The target was bacterial 2-isopropylmalate synthase, with this sequence: MGRSAFAHKGGVHVSAVTKNSAAYEHMPPELVGNSRRVLVSDMAGKSNIAYKAKALGIDLDKKNALGKVVREVKLMEDKGYQFDAADGSLSVLMKKAVGQFVEPFTLECFSVVTSRTLDNPCLSQATIKISVGGEEELTAAEGNGPVNALDHALRKALTKFYPQIKEMHLVDFKVRTLEGSEGTAAGVRVLLDSTDGSELWSTTGVSENIIEASWQALIDSIEYKLSKDRKKR

The starting binder was a nanobody, numbered here sequentially along its chain: EVQLVESGGGLVQPGRSLTLSCAASGSTFSYSVSGWYRQAPGKQRELVAAIGNFGTYYADSVKGRFTISRDNAKNSIYLQMNSLRPEDTALYYCARKDEDGSSGDYWGQGTQVTVSS

Computed backbone of the complex, before any changes:
Amino acid sequence: MGRSAFAHKGGVHVSAVTKNSAAYEHMPPELVGNSRRVLVSDMAGKSNIAYKAKALGIDLDKKNALGKVVREVKLMEDKGYQFDAADGSLSVLMKKAVGQFVEPFTLECFSVVTSRTLDNPCLSQATIKISVGGEEELTAAEGNGPVNALDHALRKALTKFYPQIKEMHLVDFKVRTLEGSEGTAAGVRVLLDSTDGSELWSTTGVSENIIEASWQALIDSIEYKLSKDRKKR
Amino acid sequence: EVQLVESGGGLVQPGRSLTLSCAASGSTFSYSVSGWYRQAPGKQRELVAAIGNFGTYYADSVKGRFTISRDNAKNSIYLQMNSLRPEDTALYYCARKDEDGSSGDYWGQGTQVTVSS
Repeated sequence: MGRSAFAHKGGVHVSAVTKNSAAYEHMPPELVGNSRRVLVSDMAGKSNIAYKAKALGIDLDKKNALGKVVREVKLMEDKGYQFDAADGSLSVLMKKAVGQFVEPFTLECFSVVTSRTLDNPCLSQATIKISVGGEEELTAAEGNGPVNALDHALRKALTKFYPQIKEMHLVDFKVRTLEGSEGTAAGVRVLLDSTDGSELWSTTGVSENIIEASWQALIDSIEYKLSKDRKKR
Repeated sequence: EVQLVESGGGLVQPGRSLTLSCAASGSTFSYSVSGWYRQAPGKQRELVAAIGNFGTYYADSVKGRFTISRDNAKNSIYLQMNSLRPEDTALYYCARKDEDGSSGDYWGQGTQVTVSS
């Protein structure tokens, strides 16, 4: 992992500076040194997305791909997604937009059940059915919580087709409630951190249902892993 | 501003133990993912252990021998290294992901661990 070269953002300070000096809006990052951080969440502009794509090693076509990514990021951020915290999800989104993404599997269904017994803390069980190239796989797993169980079941199903999934580990899971906005119900945002021993990456999901938001983040995490490993072949 | 300072490295004989410490200043650990990396001469840096709110991770080469832990009151993370082997010789770095999950991470300067007879 490296430092961000373009981080200088503070919400209140940036507001005051832009209000009093239009010149700062057009100042290139190199004029203030290489320490300025560029944050996607402030504005889904073309320059911010292009910078992030370059940092992620994704070549965006300047015709429609960059504009398409900018529009999609803005739409999703309006729903509560946070891509400046989720380079893994942003990478997957960008690869899909440029046609450089191959779906590794499809979900048929899953269920998650959490149980409590007299002698044990809560246990969660997950069952999942997926297909890869028309071949179905049905698995079940347990976990210390519903997301943990779902992750285990999903990985068990996918390892038959993609052995490299065994390298992945979930390390962090954060949930934040989202304030309702005009026309939307309150929901949750999930941030998930994963590693395969060579890097850590973050993915995100948003939904009224925490399991669904967690699922989105899990899928992005796996898709990121499989996409980067395919490039290494 | 967050600064990470590692300590506890040194020269030890195979089979012995060391405890690495990493103290943060400027900001508290906020239950973000933190970890220990190592880089041996001529090799790529590798993640040795990580700790977050969801769980811990250990590289296969250290599982069962190393334990990562966190003490929020002392704003520190630790790596207990037992049954050390010559292959564990490396420069060990403490790292912490940015609390907001942005692309910036914080790194320490590293502490040398050398395992030899």

All the structures and changes in binding came from calculation, and none from measurement.

We begin with G52I, in the binder's CDR2, where predicted binding was weaker than for the starting design, our initial reference. Gly52 had only grazed the target's Val171 and Asp172, on a strand. The mutant could not be placed reliably, so we can only infer that a branched side chain had too little room there.

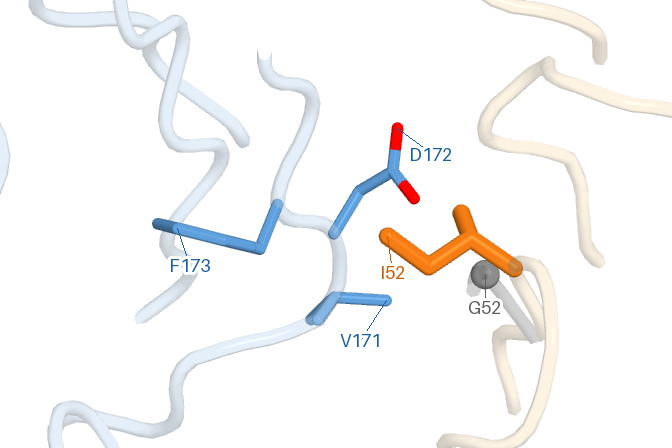
G52I beside target Val171, Asp172 and Phe173, with the old side chain in gray, the new one in orange and target residues in blue. Here and below, any dashes link polar atoms that lie close in one sampled model; some don't hold up in repeat predictions, and the text doesn't count them.

Y57I, also in CDR2, scored below the reference. The tyrosine had rested against the target's His169, Thr195 and Gly197, and the isoleucine mutant gave no dependable model. A broad, flat ring may cover that patch in a way that a shorter aliphatic side chain cannot.

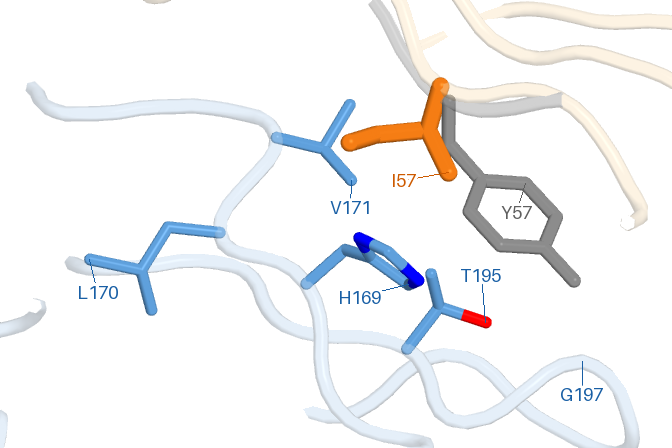
Y57I with target His169, Val171, Thr195 and Gly197.

Back at binder position 52, G52F was disfavored by the calculation. Again there was no trustworthy pose to compare with glycine's light contact with target Val171 and Asp172. An aromatic ring presumably met the same shortage of space as isoleucine, and the starting design remained the reference.

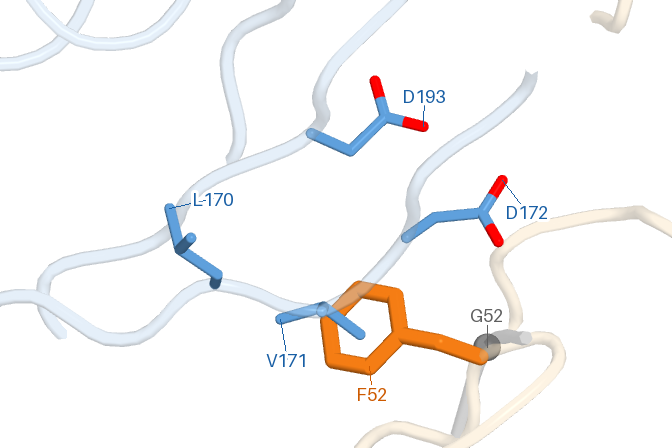
G52F near target Leu170, Val171, Asp172 and Asp193.

Now to CDR3 and G101R, whose predicted effect was large and positive. Where glycine had just brushed Asp84 and Ala85 in a target loop, arginine lay against both Ala85 and the strand residue Leu191. The binder moved, and its Lys97 stopped packing against target Asp193. Arginine's long aliphatic stem may have mattered more than its charge, since it formed no salt bridge in the model. This mutant became the reference.

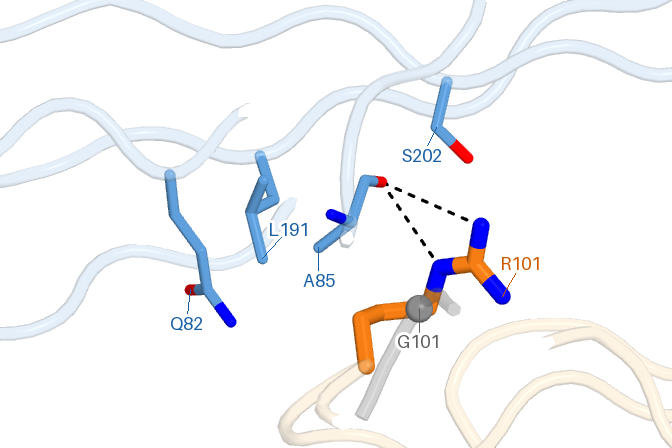
G101R among target Gln82, Ala85, Leu191 and Ser202.

On that background, the CDR3 substitution D105Q gave higher predicted affinity. Aspartate had made no consistent contact, and glutamine only skimmed target Leu200, but the whole binder resettled. Its Ser32 and Lys97 picked up hydrogen bonds to target Asp193 and Ser202, respectively, and its Glu99 formed a salt bridge with target Arg176, while its Val33 left target Asp172. The benefit may therefore have been indirect, perhaps helped by removing a negative charge near a site with several aspartates. D105Q was carried forward.

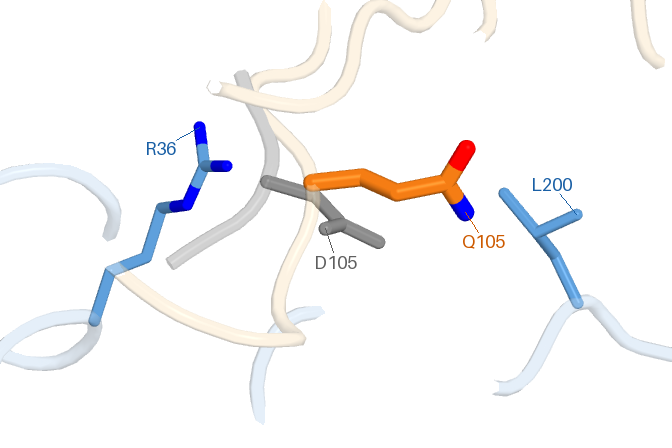
D105Q with target Arg36 and Leu200.

With G55I, in CDR2, predicted binding was much weaker than for the updated reference. The backbone hydrogen bond to target Val171 survived, isoleucine added packing against target Leu170, and binder Val33 regained its contact with target Asp172 as the pose changed. Those contacts do not explain the loss. Possibly this turn needed a backbone shape that glycine adopts easily and isoleucine does not. Gly55 stayed.

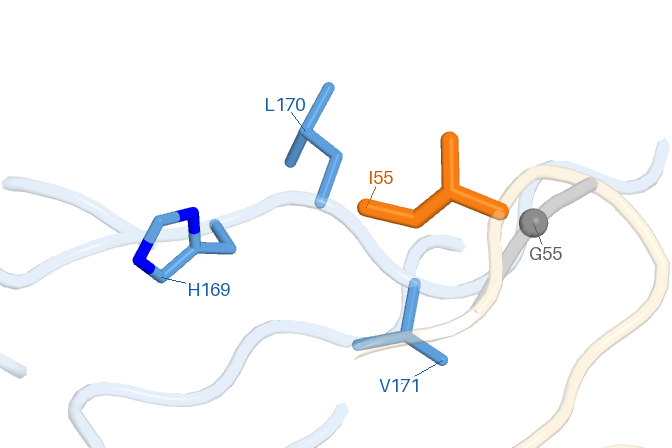
G55I alongside target His169, Leu170 and Val171.

G104F replaced a glycine in CDR3, and the calculation favored it. Gly104 had no lasting partner, whereas phenylalanine settled against target Leu200, a natural hydrophobic pairing that plausibly drove the gain. As the binder adjusted, its Ser102 gained packing and a hydrogen bond with target Asp87. In exchange, binder Val33, Phe54 and Lys97 lost, respectively, packing on Leu200, packing on Val171 and the hydrogen bond to Ser202. The reference now carried G101R, D105Q and G104F.

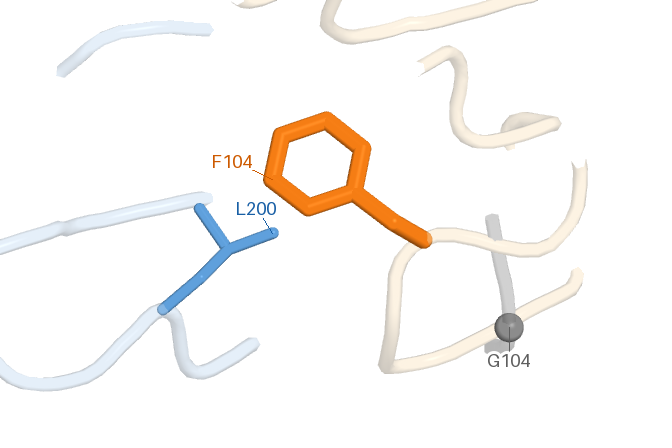
G104F and target Leu200.

F54W enlarged a ring in CDR2 and left predicted affinity essentially unchanged. Phenylalanine had touched the target's helical Val147 and Asn148 and its strand residues Leu170, Asp172 and Phe173, with a backbone hydrogen bond to Val171. Tryptophan kept all of this and added packing against Val171. Apparently the smaller ring already covered the useful surface, and Phe54 was retained.

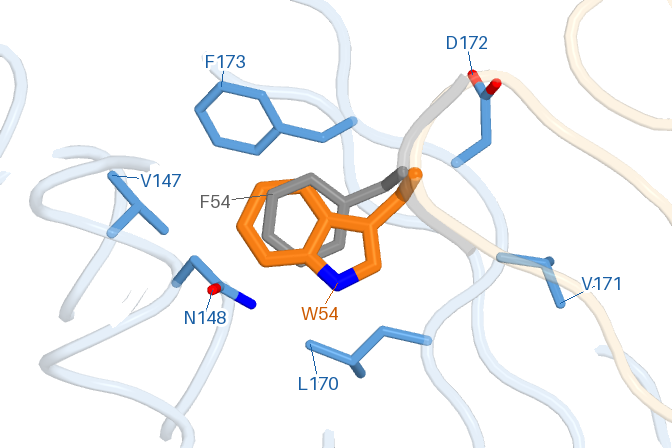
F54W with target Val147, Asn148 and Leu170 through Phe173.

The CDR3 mutant S102T scored about level with the reference. Serine had hydrogen-bonded to the backbone of target Ala85, Ala86 and Asp87, and had packed against Asp87. Threonine lacked those bonds but leaned on both Ala85 and Asp87. The extra packing may have offset the lost polar contacts, and the reference kept its serine.

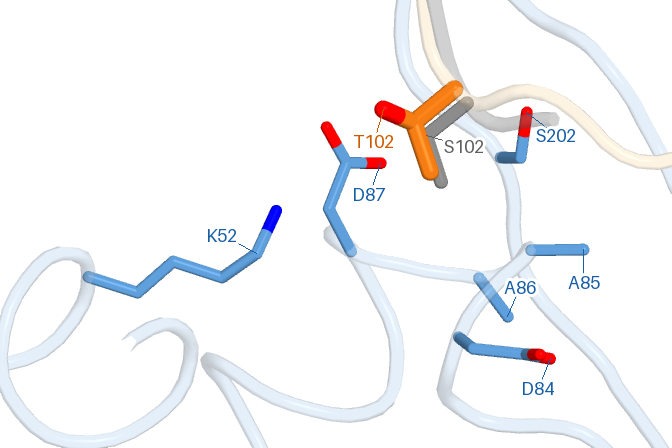
S102T beside target Asp84, Ala85, Ala86 and Asp87.

What about a small polar residue at binder position 54? For F54N, the predicted effect was negative. Asparagine preserved the backbone bond to target Val171 and the packing on Asp172 and Phe173, and it hydrogen-bonded to the Phe173 backbone, but it no longer reached Val147, Asn148 or Leu170. In the altered pose, binder Asn53 traded its own bond to Phe173 for added contact with Asp172. Taken with the tryptophan result, this suggests that the site rewarded a ring broad enough to span helix and strand. The substitution was dropped.

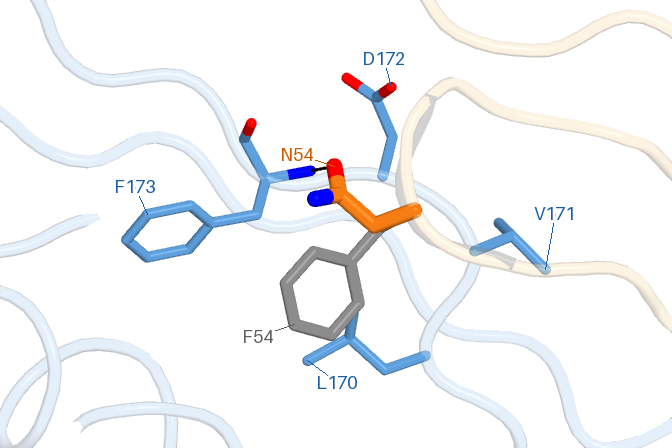
F54N with target Leu170, Val171, Asp172 and Phe173.

K97R conserved a positive charge in CDR3 and was strongly disfavored by the calculation. Like lysine, arginine formed a salt bridge with target Asp193 and packed against Leu200, but it also brought its charge close to target Lys174. The binder shifted, losing the hydrogen bonds from its Ser32 to Asp193 and from its Ser102 to the Ala86 backbone. Repulsion and the bulkier guanidinium group are likely culprits, and Lys97 remained.

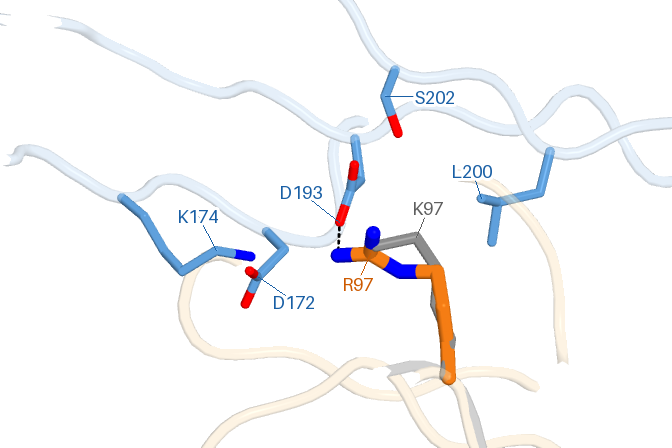
K97R among target Asp172, Lys174, Asp193, Leu200 and Ser202.

G52K, in CDR2, scored far below the reference. No reliable pose emerged to show what replaced glycine's glancing contact with target Val171 and Asp172. You might have expected lysine to pair with that aspartate. But branched, aromatic and charged side chains had all fared worse than glycine, which points to a constraint of space or backbone shape.

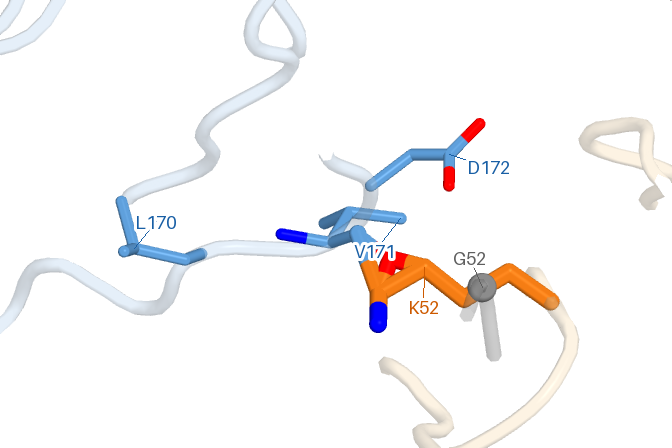
G52K near target Leu170, Val171 and Asp172.

Returning to CDR3, predicted affinity was far lower with F104T. Phenylalanine's contact with target Leu200 disappeared, and threonine found no stable partner. As the pose changed, binder Lys97 also came off Leu200, Phe54 left target Val147, and Asn53 lost its bond to the target's Phe173 backbone. New polar contacts, including a salt bridge from binder Asp100 to target Arg176, evidently did not compensate, and the reference stood.

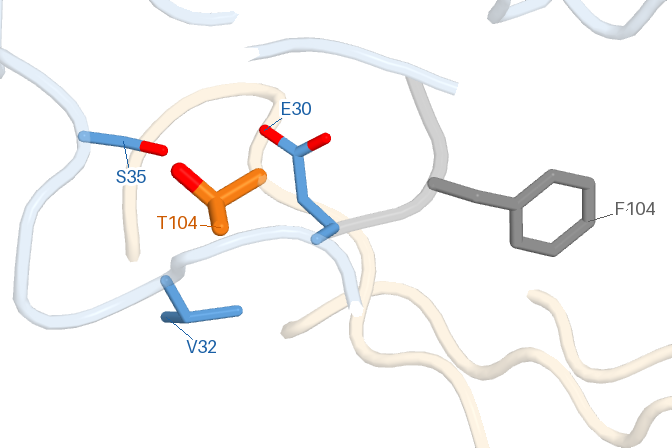
F104T with target Glu30, Val32 and Ser35.

At the same position, F104R made predicted binding much weaker. Arginine held no consistent contact in place of the ring's packing on target Leu200. The repositioned binder recovered some earlier contacts, such as its Val33 against Leu200, but its Lys97 lost that leucine and its Ser102 lost target Asp87. Since neither a short polar side chain nor a long charged one could stand in, hydrophobic surface was probably what counted here.

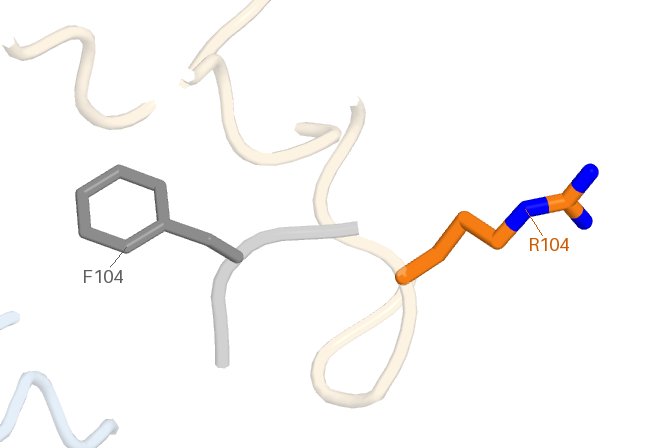
F104R on the binder, with no target residue near enough to be drawn.

The best design overall thus combined G101R, D105Q and G104F. It scored far above the start, and its interface was modelled with confidence. Here is its sequence: EVQLVESGGGLVQPGRSLTLSCAASGSTFSYSVSGWYRQAPGKQRELVAAIGNFGTYYADSVKGRFTISRDNAKNSIYLQMNSLRPEDTALYYCARKDEDRSSFQYWGQGTQVTVSS

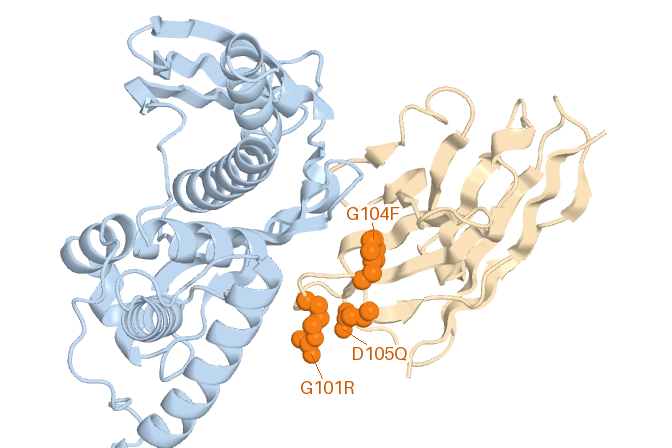
The whole final complex, with the target in pale blue, the binder in pale orange and the side chains that differ from the start as orange spheres.

So what did this target want from a binder? The predictions favored a CDR2 lying close along the target strand around Val171, held by backbone hydrogen bonds from binder residues 53 to 55. They favored an aromatic ring at binder position 54, either phenylalanine or tryptophan, along with tyrosine at 57 and glycine at 52 and 55. The binder's Ser32, Val33 and Leu47 added contacts but were never varied.

In CDR3, the predictions favored lysine at 97 against target Asp193, a hydrophobic ring at 104 against target Leu200, and serine or threonine at 102 beside target Asp87, with the unvaried Glu99 bridging to target Arg176. Arginine at 101 and glutamine at 105 were also preferred, though neither was among the main contacts in the final model. The things to avoid, by these calculations, were bulk in place of those CDR2 glycines, loss of the rings at binder positions 54, 57 or 104, and an arginine at 97 that carried positive charge toward the target's Lys174.